Student: The target is a protein-tyrosine-phosphatase from Shewanella, an enzyme class that removes phosphate from tyrosine; the chain shown may be one domain of it. The binder is a 71-residue minibinder.
Target sequence: MIDLHCHILPNIDDGAKSIDEAIALVALAAEQGVSRMVATPHIHLGIYDNNLQSINAAYHLLCDALALTNIDIQLRAAAEVRVSPEIMLFIEQQQLPFLGRYQQKDVLLLELPSSHIPPGTDKLISWLLAKNVLPMIAHPERNRELQSHPERITPFVRAGCLFQLTAASLIGDMGEAPKQLSEYFIKQKLYSIIGSDCHSLNRRPPKLLQAQHAVTALTDQEYAFALTTSMPGSISNVLFAESSD
Starting binder sequence: GRRRRRERRRAQMLPDIREQARDLREAYKPFLIFKPRVAGNGGQADIALYAELLALMAAKLGQSIEDYLNS

Folding the sequences together gives this model.
């Protein structure tokens, strides 16, 4: 399985608090059958002021520590980017790391706030698409506006956005409302990938294997394999190319 | 969460000078970043969209701050 949404970089956001916790999160994911991970720390101005430099530094710290272990994992870094006007500045300056590429576009993991869909999100998405950037909407099932008004996902679908399911939402760890909306969206085959969105061993551990079984039970094994393996593999392959010539 | 609320409260307690410096940098960023583009619709349209998004999303940022303070 391949995990394109996890907070495993040490001491950079609300995820792993130490290098030891970071290693333990990776080990737990690998035990579940995860062979590839793309770490996605928050870029959220004013809250988590991460950039390419801070992400790259934390990424290399974790890579060096993992090299001292026997954990068989491929690792890269990208970001989970909070919707903001500053995304336009970051795109023009090539300051955002992408999850990979899909349909000749760079894939941006884009996070809505939990409370609402910000006014102008549609305009930002249209601008991103015109710049050959394909938004992947992170965990839409966790957005309270979408929980009350699921039909408001339709403009993002019509624009051609991708969607990422958080494994813990489907398992019920994030509460009943995210679980119910995730089941509804799964039955519509809305999602392109499942990410663990793991943050800690205690409260938010990786659960990709449990989520794969849950998707299989709600739909079929083919869709569950697509969400956990074939689709996230297709997106991220460009990040793991051996030759960077 | 509670840590994010404390960090925001600390930022609100900072001197006006820090907030004024941030506002000035934000005002100049579009002209520095979009200005190298070819004159015409591209760079000016991007500046206009950026300003529109600042206005639209700033109204909801105020709501998000209120949500943090009340949680």
């Amino acid at each position: 399985m391949i995990d394109l949404h996890c907070h495993i970089l040490p001491n950079i956001d609300d995820g792993a608090k130490s290098i030891d916790e970071a290693i333990a999160l990776v080990a737990l994911a690998a035990e579940q059958g995860v062979s590839r991970m793309v770490a996605t720390p928050h870029i959220h101005l004013g809250i988590y002021d991460n950039n390419l430099q801070s992400i790259n530094a934390a990424y290399h710290l974790l890579c060096d520590a993992l090299a001292l272990t026997n954990i068989d994992i491929q690792l890269r870094a990208a970001a989970e980017v909070r919707v903001s006007p500053e995304i336009m500045l970051f795109i023009e300056q090539q300051q955002l790391p992408f999850l990979g590429r899909y349909q000749q576009k760079d894939v941006l993991l884009l996070e809505l706030p939990s409370s609402h869909i910000p006014p102008g999100t549609d305009k930002l998405i249209s601008w991103l698409l015109a710049k050959n950037v394909l938004p992947m909407i992170a965990h839409p099932e966790r957005n309270r506006e979408l929980q009350s008004h699921p039909e408001r996902i339709t403009p993002f679908v019509r624009a051609g956005c991708l969607f990422q399911l958080t494994a813990a939402s489907l398992i019920g760890d994030m509460g009943e409302a995210p679980k119910q909306l995730s089941e509804y969206f799964i039955k519509q085959k809305l999602y392109s990938i499942i990410g663990s969105d793991c943050h800690s061993l205690n409260r938010r551990p990786p659960k990709l294997l449990q989520a794969q079984h849950a998707v299989t039970a709600l739909t079929d094994q083919e869709y569950a394999f697509a969400l956990t393996t074939s689709m996230p593999g297709s997106i991220s392959n460009v990040l793991f190319a051996e030759s960077s010539d | 969460g509670r840590r994010r609320r404390r960090e925001r409260r600390r930022a609100q307690m900072l001197p006006d000078i820090r907030e004024q410096a941030r506002d000035l940098r934000e005002a100049y960023k579009p002209f520095l970043i979009f200005k190298p583009r070819v004159a015409g619709n591209g760079g000016q349209a991007d500046i206009a969209l950026y300003a529109e998004l600042l206005a639209l999303m700033a109204a909801k940022l105020g709501q998000s701050i209120e949500d943090y303070l009340n949680s």
How does the starting design sit?

Tutor: Two binder helices lie against the target. In helix 1, the binder's I33 and F34 pack on the target helix carrying M88, L89 and E92, and R37 forms a salt bridge with E92. In helix 2, Y50 packs on P85, M88 and L89, L53 reaches P85, G120 and L124, and E52 pairs with K123. Near one end of helix 2, D46 meets W127 and K131; near the other, K60 packs on H116 and P119. All of this is modelled: the structures and the outcomes we discuss are computer predictions, and no experiment has checked them.

Student: Imagine a candidate that differs from this design only by Y50->W, in helix 2. The tyrosine packs on the target's P85, M88 and L89. How would its affinity compare?

Tutor: Lower predicted affinity, so the starting design remains the incumbent. The model gives no trustworthy placement for W50, so its contacts can't be read. Tryptophan is aromatic too, but bulkier and without tyrosine's hydroxyl; either difference may matter.

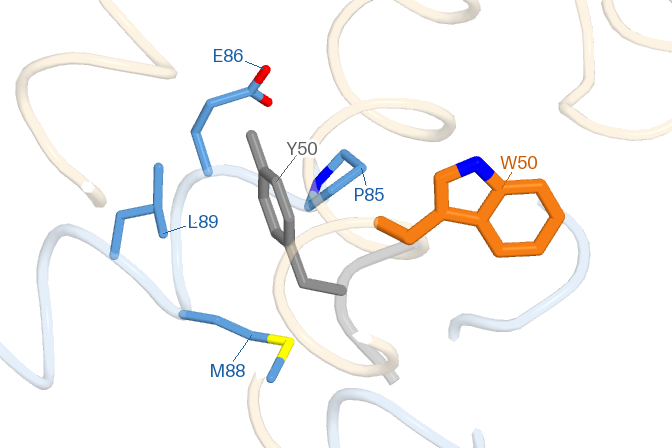
Close-up of Y50->W laid onto the earlier design's pose, with the old side chain gray, the new one orange and the target's P85, E86, M88 and L89 blue. Dashes in these pictures mark polar contacts in a single prediction; only those that persist from model to model count as bonds in the text.

Student: Before I put A59->G on the order sheet, tell me: does it hurt binding? A59 is in helix 2 and has no steady contact with the target.

Tutor: No, it is predicted to help, and the A59->G candidate becomes the incumbent. G59 touches nothing on the target either. The pose shifts, and K60 loses its packing on H116. Those contacts don't explain the gain, especially as glycine usually makes a helix less stable.

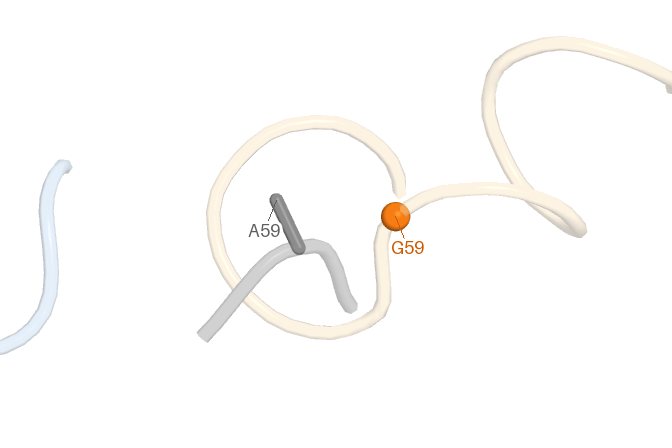
Close-up of A59->G, where no target residue is close enough to be drawn.

Student: Does E52->R leave affinity intact? In helix 2, E52 packs on the target's K123 and forms a salt bridge with it.

Tutor: No, predicted affinity drops by a large margin, and the incumbent stays. No reliable pose emerges for R52. The likely reason is charge: arginine replaces an attraction to K123 with a repulsion.

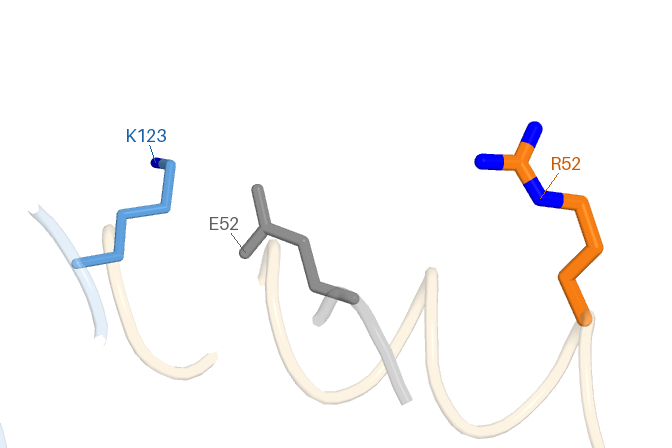
Close-up of E52->R laid onto the earlier design's pose, with the target's K123 drawn.

Student: Now picture the incumbent with one mutation in helix 1, P15->R. P15 has no steady target contact. How does the affinity compare?

Tutor: It is predicted to be about the same, so the incumbent stays. R15 finds no steady contact either, which fits a position away from the interface.

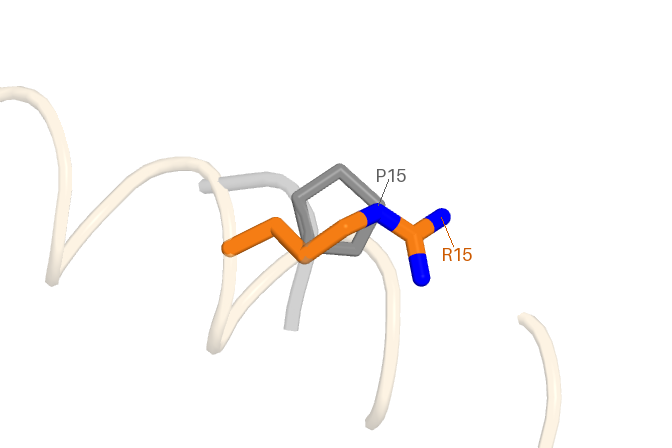
Close-up of P15->R with the old binder laid onto the new pose; no target residue is close enough to be drawn.

Student: Before R4->S goes on the order sheet: does it hurt binding? R4, near the start of helix 1, has no steady contact with the target.

Tutor: No, it's essentially neutral by prediction, and the incumbent is kept. S4 makes no steady contact, but the pose shifts. K60's backbone now hydrogen-bonds to the target's H116, D67 hydrogen-bonds to S114, and Y68 packs on I47. These extra contacts bring no predicted gain, a reminder that counting contacts is not the same as predicting affinity.

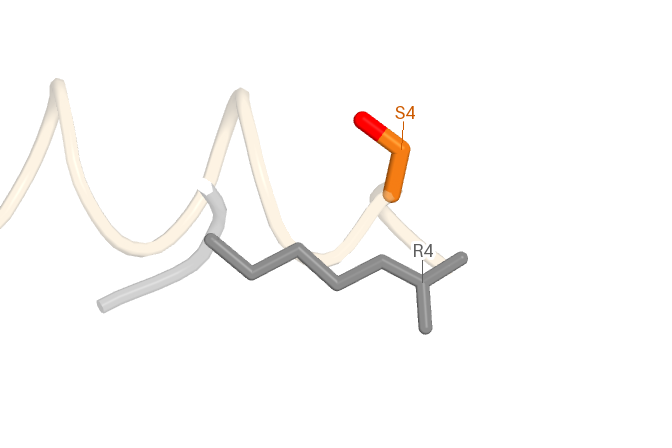
Close-up of R4->S with the old binder laid onto the new pose; no target residue is close enough to be drawn.

Student: Does G62->A leave the affinity intact? G62 is in helix 2 and has no steady target contact.

Tutor: No, predicted affinity rises, and by a lot, so this candidate is the new incumbent. A62 still touches nothing on the target, but the pose shifts. In helix 1, D16 now packs on S115 and forms a salt bridge with R144, while Q12 packs on R144. In exchange, I33 loses L89, E92 and Q93. The new pairing of opposite charges may contribute, though the contacts can't settle it.

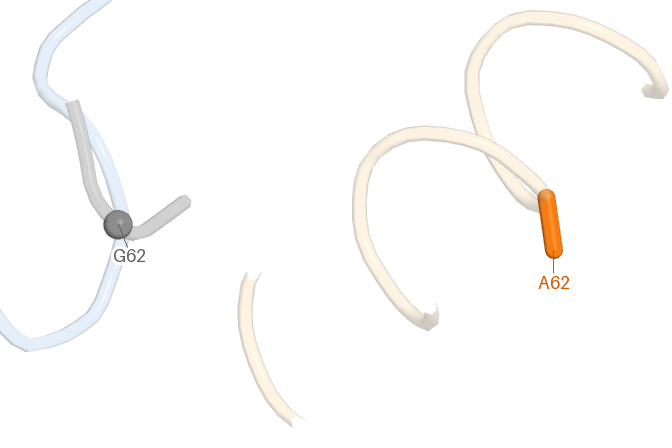
Close-up of G62->A with the old binder laid onto the new pose; no target residue is close enough to be drawn.

Student: Take that incumbent and change only K35->A, in helix 1. K35 has no steady target contact. How would the affinity compare?

Tutor: Higher, according to the prediction, and K35->A is carried forward. A35 makes no steady contact itself. Around it, P30 now packs on the target's E86, I33 on L89 and F34 on M88, while A27 loses E86 and D46 loses M88. The added apolar packing by I33 and F34 may help, but that is only an inference.

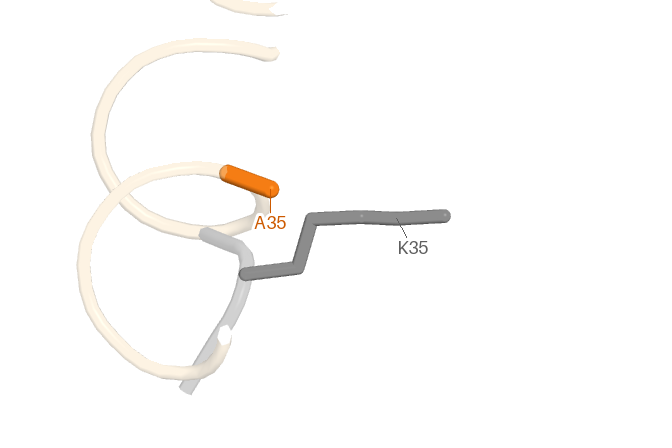
Close-up of K35->A, where no target residue is close enough to be drawn.

Student: Before I order P30->L: does it hurt binding? P30, in helix 1, packs on E86.

Tutor: No, the predicted effect is neutral, and the incumbent stays. L30 packs on the target's L45, E86, L89 and F90, and D46 gains packing on M88 but loses its salt bridge with K131. The wider apolar contact brings no net predicted benefit.

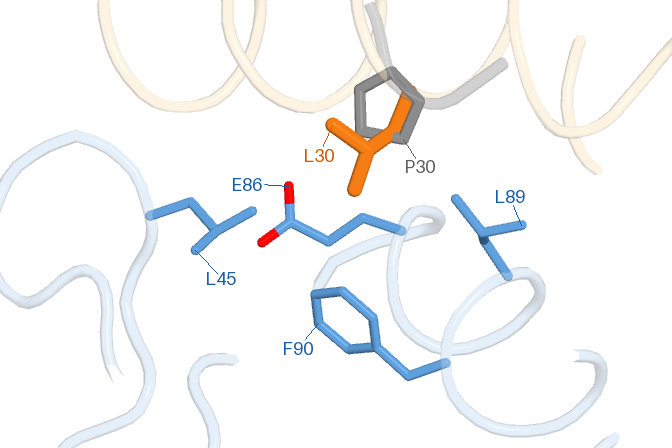
Close-up of P30->L, with the target's L45, E86, L89 and F90 drawn.

Student: Does Y50->I leave affinity intact? In the incumbent, Y50 packs on P85, E86 and M88, and its side chain hydrogen-bonds to the backbone of E86.

Tutor: No, it is predicted to fall sharply, so the incumbent is unchanged. I50 keeps only M88. Nearby, I33 loses L89, F34 loses M88 and V38 loses E92, though D46 gains M88. Isoleucine is apolar but has neither an aromatic ring nor a hydroxyl, which likely explains much of the loss.

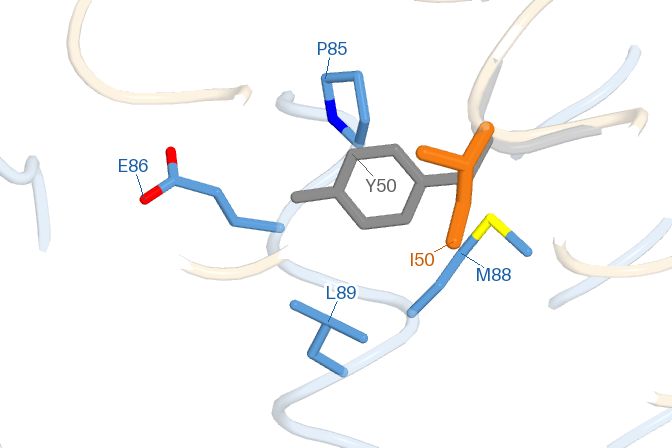
Close-up of Y50->I, with the target's P85, E86, M88 and L89 drawn.

Student: Suppose the only difference from the incumbent is K60->E, in helix 2. K60 packs on the target's H116 and P119. How does that compare?

Tutor: Lower predicted affinity; the incumbent holds. Yet E60 keeps both packing contacts and adds a hydrogen bond to H116, and P30 gains L89. The contacts don't account for the drop. The plain change is a positive charge turned negative, which may suit this area less well.

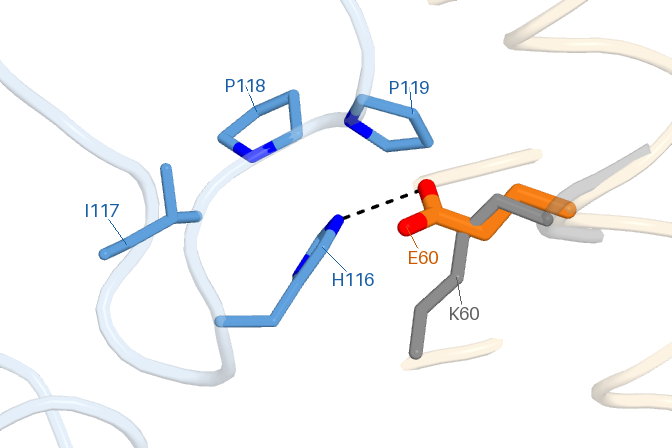
Close-up of K60->E, with the target's H116, I117, P118 and P119 drawn.

Student: Before Y50->H goes on the order sheet: does it hurt, given Y50's packing on P85, E86 and M88 and its bond to E86's backbone?

Tutor: Yes, binding is predicted to suffer, and the incumbent stays. H50 still packs on P85 and M88 but loses both contacts with E86, and R37 loses Q93. Histidine is aromatic, but smaller and more polar than tyrosine, so it probably fills this apolar spot less well.

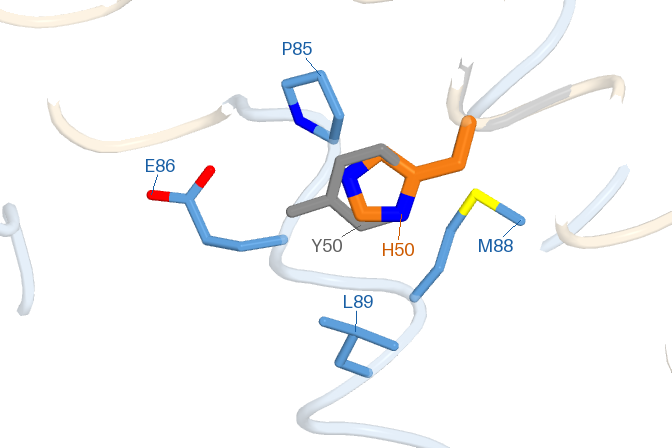
Close-up of Y50->H, with the target's P85, E86, M88 and L89 drawn.

Student: And Y50->V, at that same tyrosine: does it leave affinity intact?

Tutor: No, the model predicts a large drop, and the incumbent stays. V50 keeps only M88. I33 loses L89, F34 loses M88 and R37 loses Q93, while V38 gains L89 and D46 gains M88. As with isoleucine, the small aliphatic side chain lacks both ring and hydroxyl.

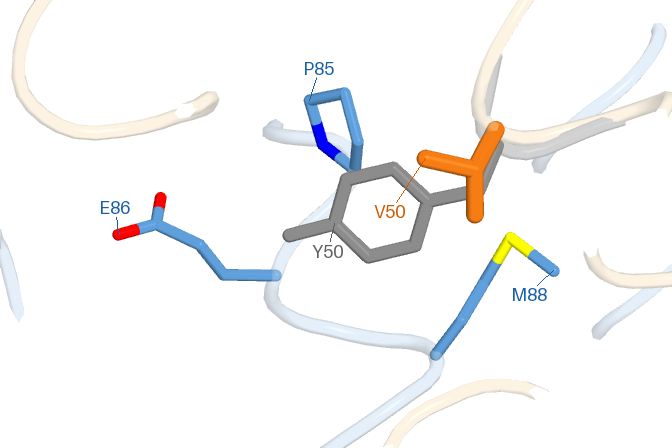
Close-up of Y50->V, with the target's P85, E86 and M88 drawn.

Student: Imagine the incumbent with D46->S alone. D46, in helix 2, hydrogen-bonds to and packs on W127, and forms a salt bridge with K131. How would affinity compare?

Tutor: Comparable, by prediction, so the incumbent stays. S46 keeps the hydrogen bond to W127 but loses the packing and the salt bridge. Serine is small and uncharged, so the charge pairing with K131 seems to add little here.

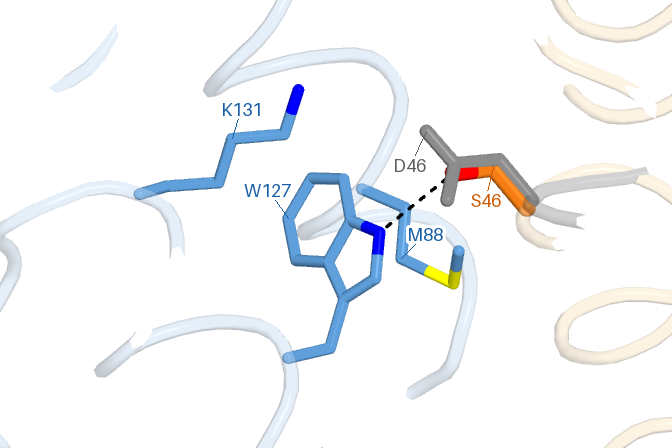
Close-up of D46->S, with the target's M88, W127 and K131 drawn.

Student: Before ordering R37->Y: does it hurt binding? In the incumbent, R37 in helix 1 packs on E92 and Q93, without the starting design's salt bridge.

Tutor: No, it is expected to be neutral, and the incumbent is kept. Y37 packs on the same two target residues, so similar contact without the positive charge appears to be enough.

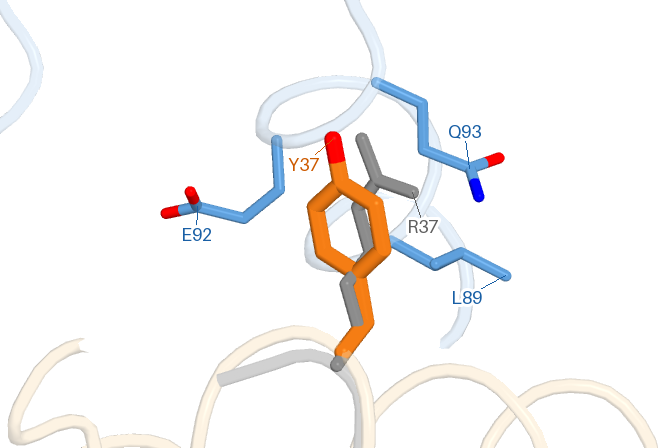
Close-up of R37->Y, with the target's L89, E92 and Q93 drawn.

Student: Does P30->W leave affinity intact? P30 packs only on E86.

Tutor: Yes, predicted affinity is roughly intact, and the incumbent stays. W30 packs on L45, E86, L89 and F90; D46 gains M88 and loses its K131 salt bridge. Since D46->S also costs that bridge without a predicted penalty, its loss need not be hiding a benefit from the larger side chain.

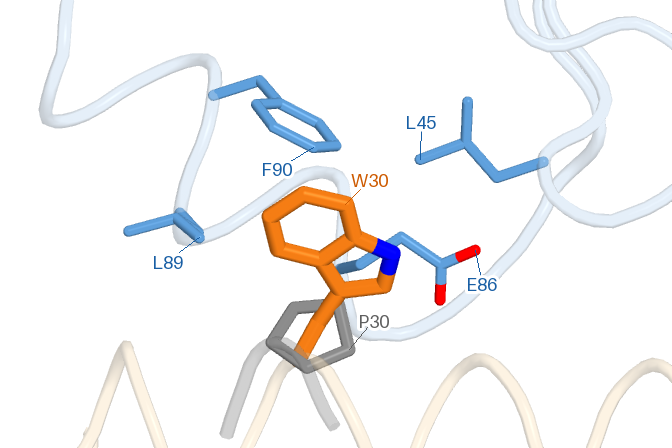
Close-up of P30->W, with the target's L45, E86, L89 and F90 drawn.

Student: What if the incumbent changes only by L54->F? L54, in helix 2, just grazes P85. How does affinity compare?

Tutor: Lower, the model predicts, so the incumbent stays. F54 also only grazes P85. Meanwhile Y50 loses its hydrogen bond to E86's backbone, and the binder's E26 comes near the target's D49, another negative charge. The lost hydrogen bond may contribute; the larger ring gains nothing visible.

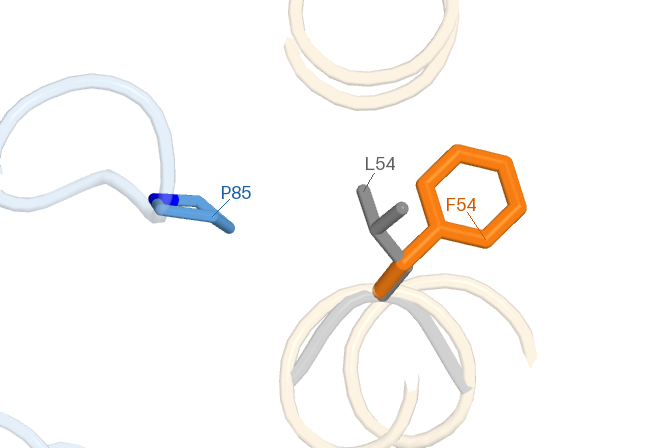
Close-up of L54->F, with the target's P85 drawn.

Student: Before P30->Y goes on the order sheet: does it hurt, with P30 on E86?

Tutor: No, it's predicted to be essentially neutral, and the incumbent remains. Y30 packs on L45, E86, L89 and F90. A27's backbone gains a hydrogen bond to E86 and D46 gains M88, but D46 loses K131 and E26 nears D49. Again, more contact at position 30 brings no predicted gain.

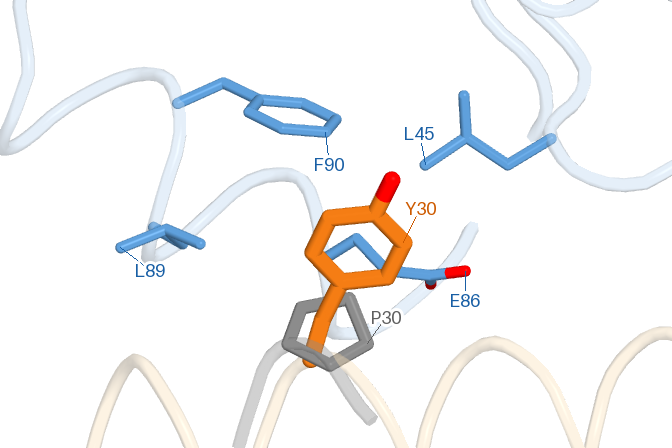
Close-up of P30->Y, with the target's L45, E86, L89 and F90 drawn.

Student: Does Y50->W, now made in this incumbent, leave affinity intact? Y50 still has its packing on P85, E86 and M88 and its bond to E86's backbone.

Tutor: No, predicted affinity drops, and the incumbent stands. This time W50 has a readable pose: it packs on P85, E86 and L89, but loses M88 and the hydrogen bond. P30 loses E86, I33 loses L89 and F34 loses M88, while D46 gains M88. Tryptophan's extra bulk probably disturbs this packing.

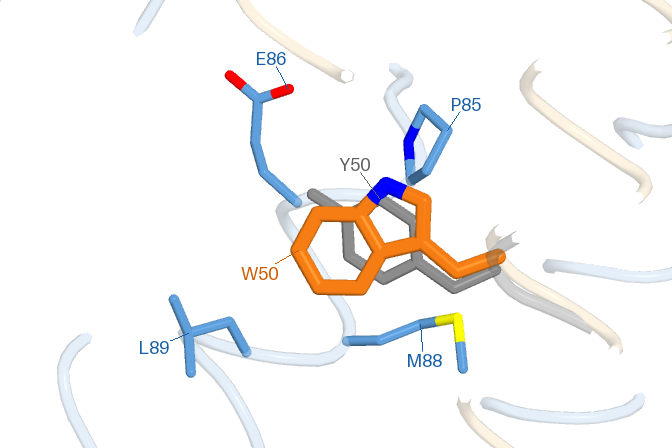
Close-up of Y50->W in the later incumbent, with the target's P85, E86, M88 and L89 drawn.

Student: So which design is best overall?

Tutor: The one carrying A59->G, G62->A and K35->A, predicted to bind far better than the start.
Final binder sequence: GRRRRRERRRAQMLPDIREQARDLREAYKPFLIFAPRVAGNGGQADIALYAELLALMAGKLAQSIEDYLNS

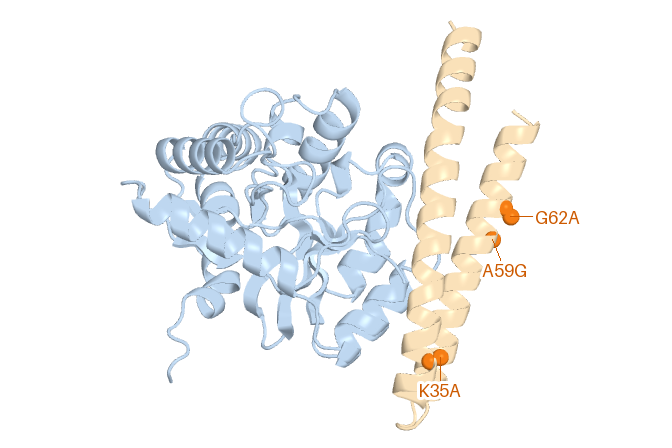
The whole final complex, with the target pale blue, the binder pale orange and the side chains that differ from the start as orange spheres.

Student: What does this target want from a binder?

Tutor: The predictions favor tyrosine at position 50, against P85, E86 and M88. Tryptophan and histidine do worse there, and isoleucine and valine much worse, so both the ring and the hydroxyl seem to count. They favor an acid at 52 facing K123; avoid a positive charge there. Lysine at 60 is preferred to glutamate near H116 and P119, for reasons the contacts leave open. At 54, leucine is preferred to phenylalanine.

Other positions are more forgiving. Position 30 accepts proline, leucine, tryptophan or tyrosine, 37 accepts arginine or tyrosine, and 46 accepts aspartate or serine. Apolar I33, F34, L49, L53 and M57 line the modelled interface, and D16, E19 and D23 pair with the target's arginines R144 and R82, but none of these was varied, so their importance is inferred from contacts alone.

Finally, don't ignore residues that touch nothing. Alanine at 35, glycine at 59 and alanine at 62 each bring a predicted gain without a steady target contact of their own, perhaps by changing how the rest of the binder sits.